The target is an actinomycete protein whose gene often clusters with signal peptidase or RNase HII genes: MSAEDLEKYETEMELQLYREYRDVVGLFSYVIETERRFYLANEYKIEVRNTADGEVFFELSLRDAWVWDMFRPARFVKNVRVVTFKDVNVEELTKAEL

The starting binder is an antibody Fv: VH: QVQLQESGPGLVKPSETLSLTCTVSGGSISSGWDDWGWIRQPPGKGLEWIGSIFYSGRTYYNPSLKSRVTISVDTSKNQFSLKMNSMTAADTAVYYCAREKLIPTDEDETLDNYYFDYWGQGTLVTVSS VL: QSALTQPPSVSGAPGQRVAISCTGSSAIFGAGHAIHWYQQLPRTAPKLLIYGNSNRPSGVPDRFSGSQSGTSASLVITGLQPEDEADYFCQSLYSDTDSDVFGTGTKVTVL

Predicted structure:
């Protein structure tokens, strides 16, 4: 497979990932962003932890999640656990207005 | 230390419904981020996962059993329960309850990797006239 | 049929090394799911032995070790002891049905 063929293939995968995201985003309550990547989820938990040397890190847990990853064959996952020394951004999605 | 104990009848007639309860002590169903599972083992055979429940009431079932299984949780009693309809002789087994955890990770991300760290002693259920 | 296959039995003399394989489809190994191992002594409940391919819980002797490579995982017991005579099961997640699955089980006999 040539380099041009591979780049075109990846561009199509990115477009399909974006279309899937648009189709599923309404099913979730939260958008979560980490240094690693972007997630959708219905439940989350953030715990502040310390290493033995006293360095602070975050343990993020998600349930009923969707993972922004064009190379993953199954993007819906029941549980995600992320460990990071960087900030975690969580936004609540607005559902139907009442 | 978390402990689990199964309770329920040891004998069930064919076509009737099995009802089992697991009582959790030394820990709380509602304060954890764990799932709570049922596993069975026919005499002399291997282990089969039946299903699991999260404290919110969310359930996950083995597709081969889903049509006749209901798992429920009562957080006020720190218990979760199994109902299995239409029992047959093939359902004779030891039934276990267990705590199901997502693996702790040294890596920066873990997706859907579960194991069972604490098990009940098991209860034999015989399906017989 | 289980998605995880183990040999029905293995045997060894005290002090020897035995290995138990656990093999499965890309729906488990290709999906990146870890393999966990349980020991079941006669007439007892299973007990967690190894989780996350290679991690030992507190209280599990270091003669038990696990590894995973390709479509196969392995549990190794070195310095085999009489009390190691038991059934051993691997377990993982089968991504096609999003189900917890146990291996077919291996009986370890100490000669």
């Amino acid at each position: 497979m040539s380099a041009e063929d591979l780049e075109k293939y990846e561009t199509e995968m990115e477009l399909q990932l974006y279309r899937e995201y648009r189709d599923v985003v309404g099913l979730f309550s939260y958008v979560i962003e980490t240094e690693r990547r972007f997630y959708l989820a219905n439940e989350y938990k953030i715990e502040v932890r310390n290493t033995a040397d006293g360095e602070v890190f975050f343990e993020l847990s998600l349930r009923d999640a969707w993972v922004w990853d064009m190379f993953r064959p199954a993007r819906f996952v029941k549980n995600v656990r992320v460990v990071t020394f960087k900030d975690v951004n969580v936004e609540e999605l607005t559902k139907a207005e009442l | 230390q978390v402990q689990l104990q199964e309770s329920g009848p040891g004998l069930v007639k064919p076509s009737e419904t099995l009802s089992l309860t697991c009582t959790v002590s030394g820990g709380s169903i509602s304060s954890g981020w764990d799932d709570w599972g049922w596993i069975r083992q026919p005499p002399g055979k291997g282990l089969e996962w039946i299903g699991s429940i999260f404290y919110s009431g969310r359930t996950y079932y083995n597709p081969s059993l889903k049509s006749r299984v209901t798992i429920s949780v009562d957080t006020s009693k720190n218990q979760f329960s199994l109902k299995m309809n239409s029992m047959t002789a093939a359902d004779t087994a030891v039934y276990y309850c267990a705590r199901e955890k997502l693996i702790p990770t040294d890596e920066d991300e873990t997706l859907d990797n579960y194991y069972f760290d604490y098990w009940g002693q098991g209860t034999l259920v015989t399906v017989s006239s | 049929q289980s998605a995880l296959t183990q040999p029905p039995s293995v045997s060894g003399a005290p002090g020897q090394r035995v290995a138990i394989s656990c093999t499965g489809s890309s729906a488990i190994f290709g999906a990146g799911h870890a393999i966990h191992w349980y020991q079941q002594l006669p007439r007892t409940a299973p007990k967690l032995l190894i989780y996350g391919n290679s991690n030992r819980p507190s209280g599990v002797p270091d003669r038990f070790s696990g590894s995973q490579s390709g479509t196969s995982a392995s549990l190794v017991i070195t310095g085999l002891q009489p009390e190691d005579e038991a059934d051993y099961f691997c377990q993982s997640l089968y991504s096609d049905t999003d189900s917890d699955v146990f291996g077919t089980g291996t009986k370890v006999t100490v000669l």

The site is mostly strand surface, mixing basic residues (R36, R37, R63, K78, R81), acidic ones (E43, D64) and valines. CDR-H3 pairs its backbone with the strand from N79 to V83, while CDR-H1 and CDR-H2 gather around R63. Binder residues are marked VH or VL and numbered sequentially along each chain; unmarked residues are the target's. All structures and outcomes here are computed, and none has been tested by experiment. Each candidate is compared with the baseline, the best design so far.

What does VH D108->Y do? This CDR-H3 aspartate forms a salt bridge with R36 and pairs its backbone with V83.

Result: A large predicted gain, and a new baseline. Tyrosine keeps the pairing, hydrogen-bonds to T34 and the R36 backbone, and packs against E35, R36 and V82 through T84. That broad coverage probably outweighs the lost salt bridge.

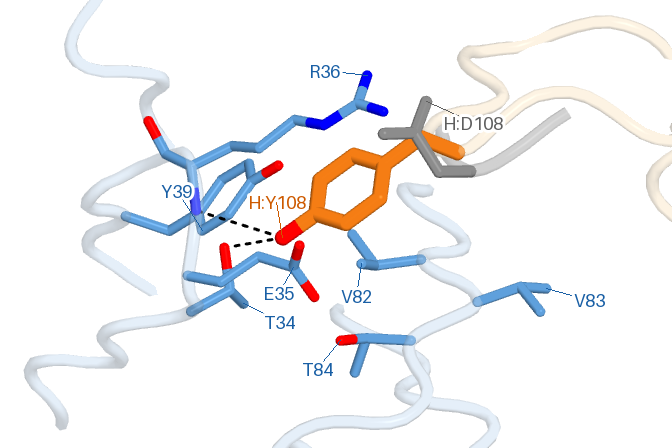
VH D108->Y near T34, R36 and V83, with the old side chain gray, the new one orange and target residues blue. Only one of the repeated predictions is pictured each time, with dashes for its possible hydrogen bonds; only those that persist from model to model count as bonds in the text.

How does VH F54->Q fare in CDR-H2, where the phenylalanine rests against R63?

Result: It comes out far behind in the prediction, with no reliable binding pose. A flexible amide is probably a poor replacement for a flat ring against arginine.

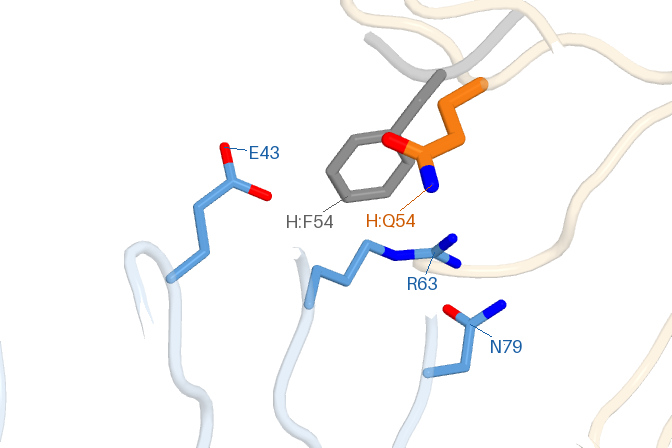
VH F54->Q near E43 and R63.

What about VH L102->V, which shortens a CDR-H3 side chain touching R81?

Result: The predicted loss is large. Valine still touches R81 and adds N79, so the contacts offer little explanation. Branching next to the backbone may disturb the loop.

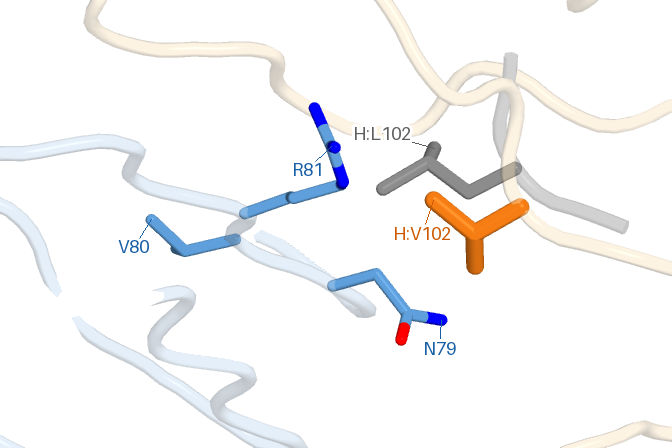
VH L102->V beside N79, V80 and R81.

Does VL S95->A matter? This CDR-L3 serine has no consistent contact with the target.

Result: The prediction is essentially level, and the baseline stays. Alanine makes no contact either.

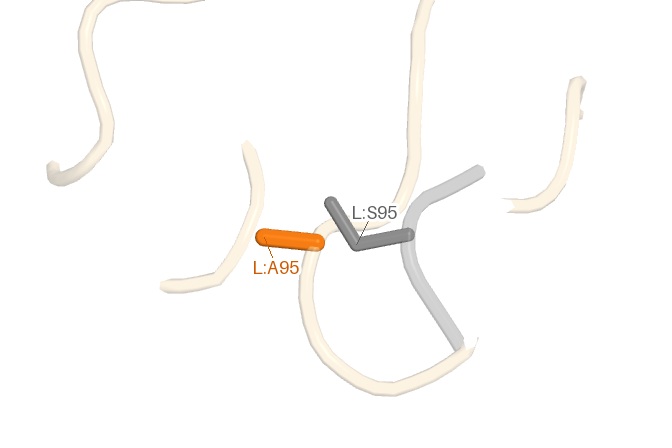
VL S95->A, with no target residue close enough to draw.

What happens with VH S56->E, at a CDR-H2 position that just grazes E43?

Result: This candidate falls far behind in the prediction. The glutamate sits close to E43, so repulsion is the likely cause. VH Y60 also loses its hydrogen bond to R63.

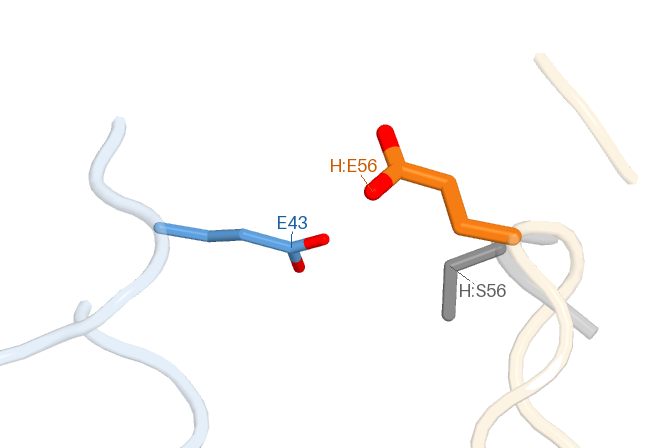
VH S56->E next to E43.

How do VH P104->V and VH Y114->L do together in CDR-H3? The proline has no lasting target contact, and the tyrosine leans on N79.

Result: The pair comes out ahead in the prediction, and both substitutions enter the baseline. Valine packs against R81, leucine against K78, and VH D35 gains a salt bridge to K78. Nonpolar groups may suit the long stems of these basic residues, but neither substitution can be credited alone.

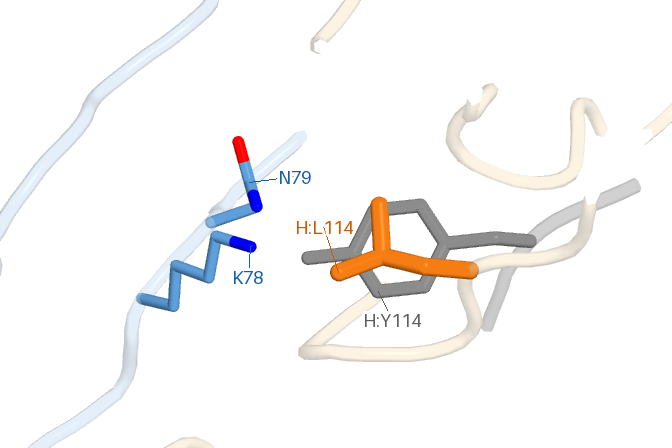
VH Y114->L near K78 and N79.

What if VH W33->Q is combined with VH Y108->R? The CDR-H1 tryptophan spans E43 through K45 and S61 through R63; the tyrosine covers T34 through R36 and V82 through T84.

Result: A large predicted loss follows, and the complex cannot be placed with confidence. Removing two broad aromatic contacts probably costs too much, though their shares cannot be separated.

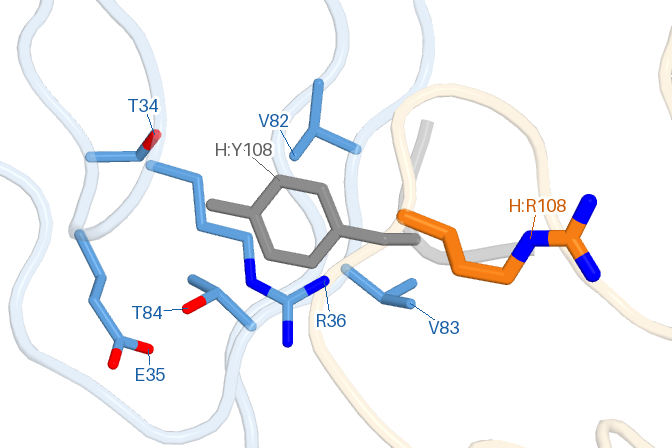
VH Y108->R near T34, R36 and V83.

What comes of VL P57->A, at a CDR-L2 proline with no regular target contact?

Result: The prediction hardly moves, and the proline stays. Alanine does not engage the target, although VH L111 picks up V77.

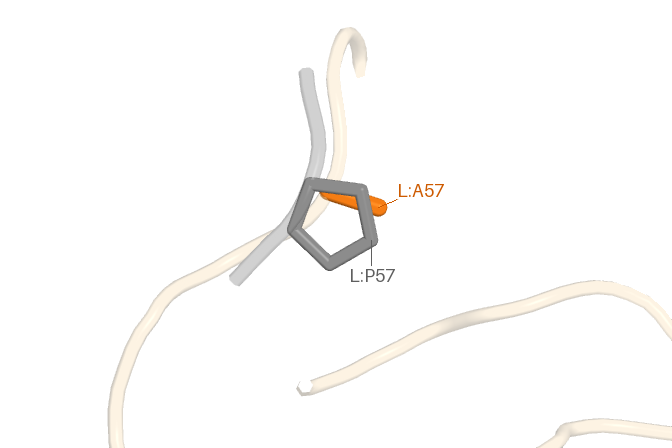
VL P57->A, with no target residue in drawing range.

What follows from VH D35->Q with VH E109->Q? The CDR-H1 aspartate forms salt bridges with R63 and K78; the CDR-H3 glutamate forms one with R37 and hydrogen-bonds to Y39.

Result: The candidate comes out far behind in the prediction, without a dependable pose. Amides can hydrogen-bond but lack charge, which suggests that at least one of these acids is needed.

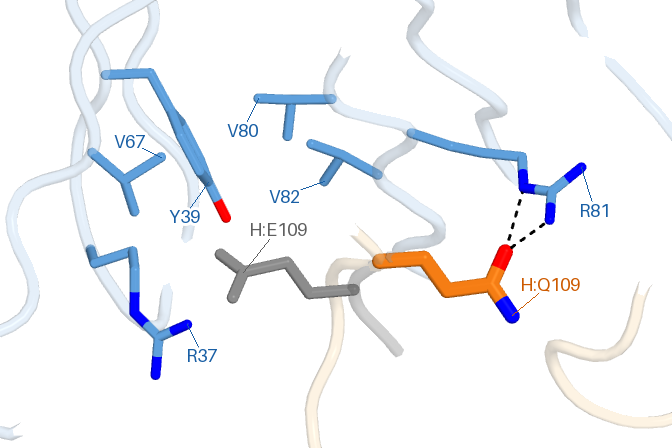
VH E109->Q near R37 and Y39.

How does VH F54->W fare alongside VH Y108->R? The phenylalanine now touches E43 and R63, and the tyrosine lies across the patch around R36 and V83.

Result: A predicted loss. The new tryptophan adds Y44 and K45, while VH W33 shifts from E43, Y44 and R63 toward E47, E59 and L60. Arginine retains only the backbone pairing with V83. Either the lost tyrosine packing or crowding of VH W33 could be responsible.

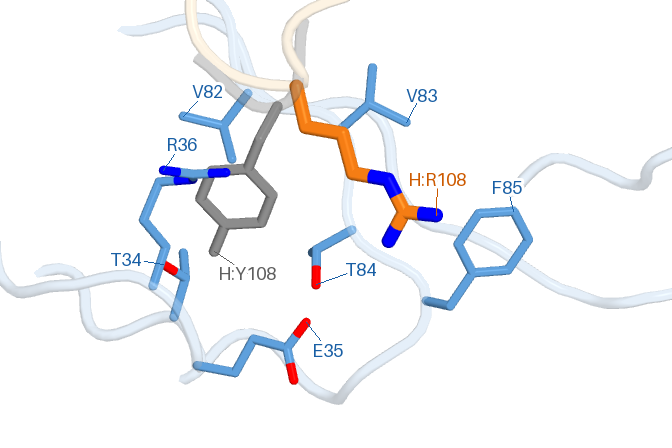
VH Y108->R near R36, V83 and F85.

What about VH L111->F, where the CDR-H3 leucine nestles against R72 and V80?

Result: The two are about even in the prediction, so leucine stays. Phenylalanine also reaches V67 and V77. This greasy patch seems to accept either side chain without rewarding extra contact.

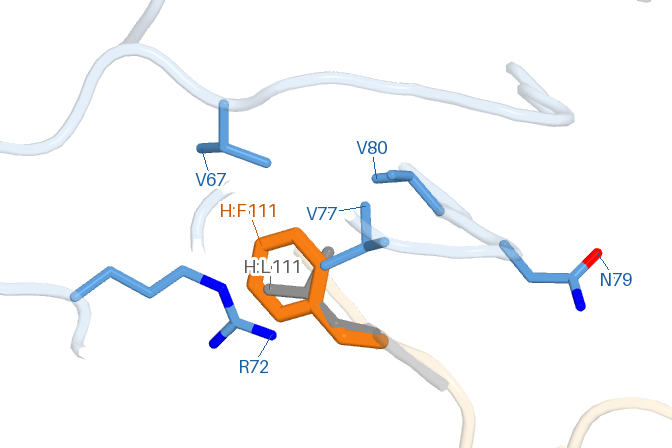
VH L111->F among V67, R72, V77 and V80.

How does VH F54->L compare, putting an aliphatic group where the ring meets E43 and R63?

Result: It comes out behind in the prediction, though less severely than glutamine did. Leucine keeps R63 but loses E43. Nonpolar bulk apparently supplies only part of what the ring offers.

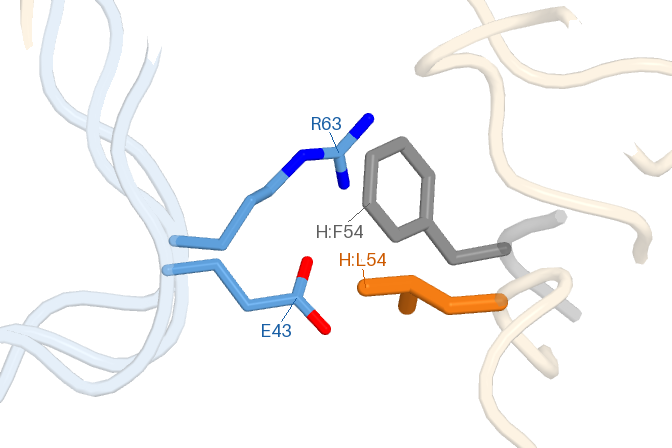
VH F54->L beside E43 and R63.

What does VH Y60->W change? This CDR-H2 tyrosine hydrogen-bonds to R63 and D64 and packs against K78.

Result: There is no clear predicted change, and tyrosine is kept. Tryptophan loses both hydrogen bonds but packs against R63 and K78, while VH E100 gains a salt bridge to K78. These exchanges may cancel out.

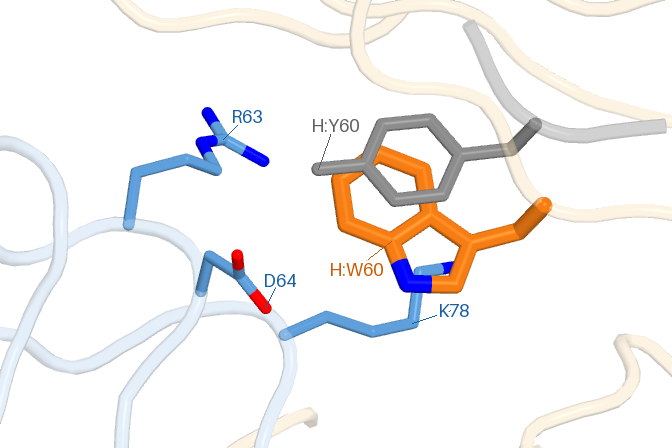
VH Y60->W near R63, D64 and K78.

What happens with VH W33->N alone, replacing the ring that spans E43 through K45 and S61 through R63?

Result: The predicted loss is large. Asparagine hydrogen-bonds to S61 and, through its backbone, to R63, but leaves the neighboring strand. Those bonds probably cannot replace such wide packing.

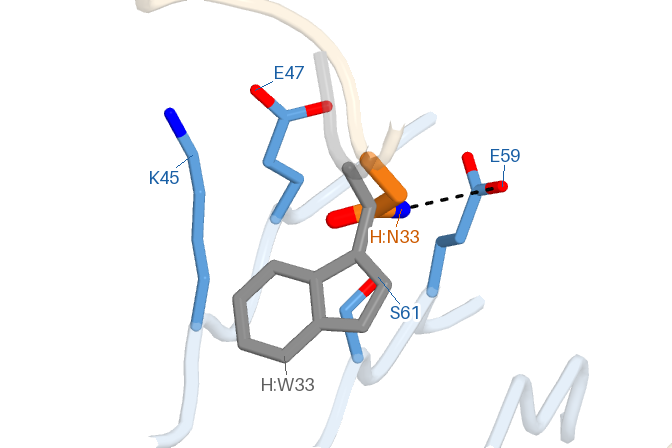
VH W33->N near K45, E47, E59 and S61, with the old binder laid onto the new pose.

And VH E109->V, at the glutamate that engages R37 and Y39?

Result: It lands far behind in the prediction, and no trustworthy pose emerges. Valine can supply neither the salt bridge nor the hydrogen bond. As with the earlier glutamine pair, losing charge is a plausible cause.

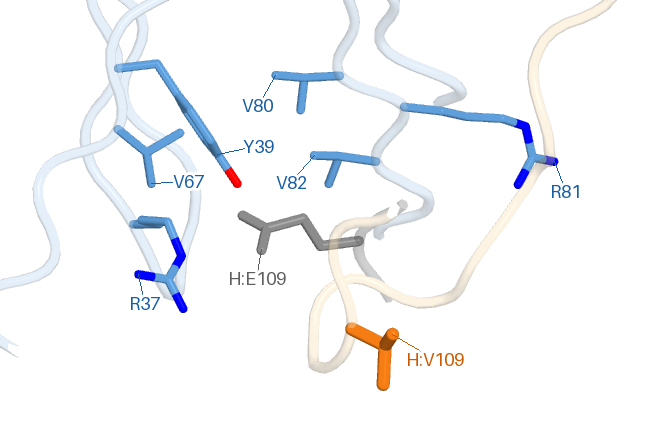
VH E109->V near R37 and Y39, with the variant laid onto the earlier design's pose.

What does VL H33->K do? This CDR-L1 histidine makes no sustained contact with the target.

Result: A predicted gain, and lysine joins the baseline. It makes no sustained contact either, but VH E109 adds a salt bridge to R72 and VL D98 now touches K78. The effect may be indirect; the contacts do not show how it arises.

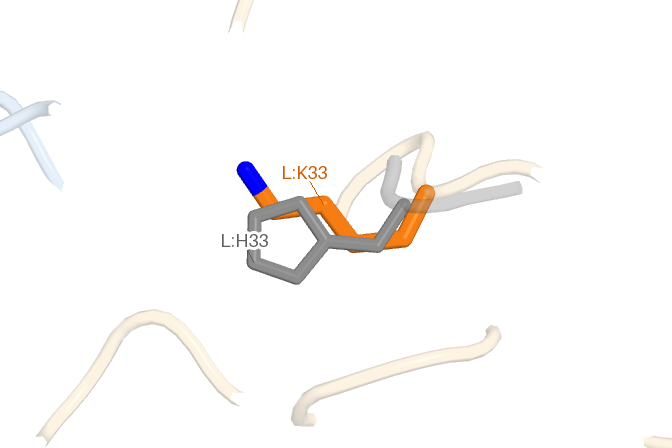
VL H33->K, with no target residue near enough to show.

The best design carries VH D108->Y, VH P104->V, VH Y114->L and VL H33->K, and comes out far ahead of the start in the prediction: VH: QVQLQESGPGLVKPSETLSLTCTVSGGSISSGWDDWGWIRQPPGKGLEWIGSIFYSGRTYYNPSLKSRVTISVDTSKNQFSLKMNSMTAADTAVYYCAREKLIVTDEYETLDNLYFDYWGQGTLVTVSS VL: QSALTQPPSVSGAPGQRVAISCTGSSAIFGAGKAIHWYQQLPRTAPKLLIYGNSNRPSGVPDRFSGSQSGTSASLVITGLQPEDEADYFCQSLYSDTDSDVFGTGTKVTVL

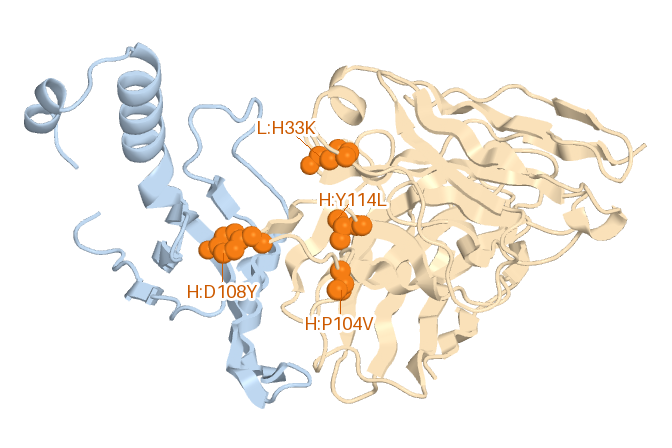
The whole final complex, with the target pale blue, the binder pale orange and the changed side chains as orange spheres.

So what does this target want? The predictions favor a CDR-H3 that pairs its backbone with the N79 to V83 strand, with tyrosine at VH 108 covering the adjoining patch. They favor tryptophan at VH 33 across two strands and phenylalanine at VH 54 against R63. Glutamate at VH 109 suits R37, R72 and Y39, and aspartate at VH 35 suits R63 and K78, although the latter was never changed alone.

Leucine is preferred at VH 102, and valine at VH 104 with leucine at VH 114 is favored as a pair. VH 111 accepts leucine or phenylalanine, VH 60 accepts tyrosine or tryptophan, and lysine at VL 33 appears to help indirectly. The predictions argue against trading the rings at VH 33 and VH 54 for amides, removing the charge at VH 109, shortening VH 102, or placing an acid at VH 56 beside E43.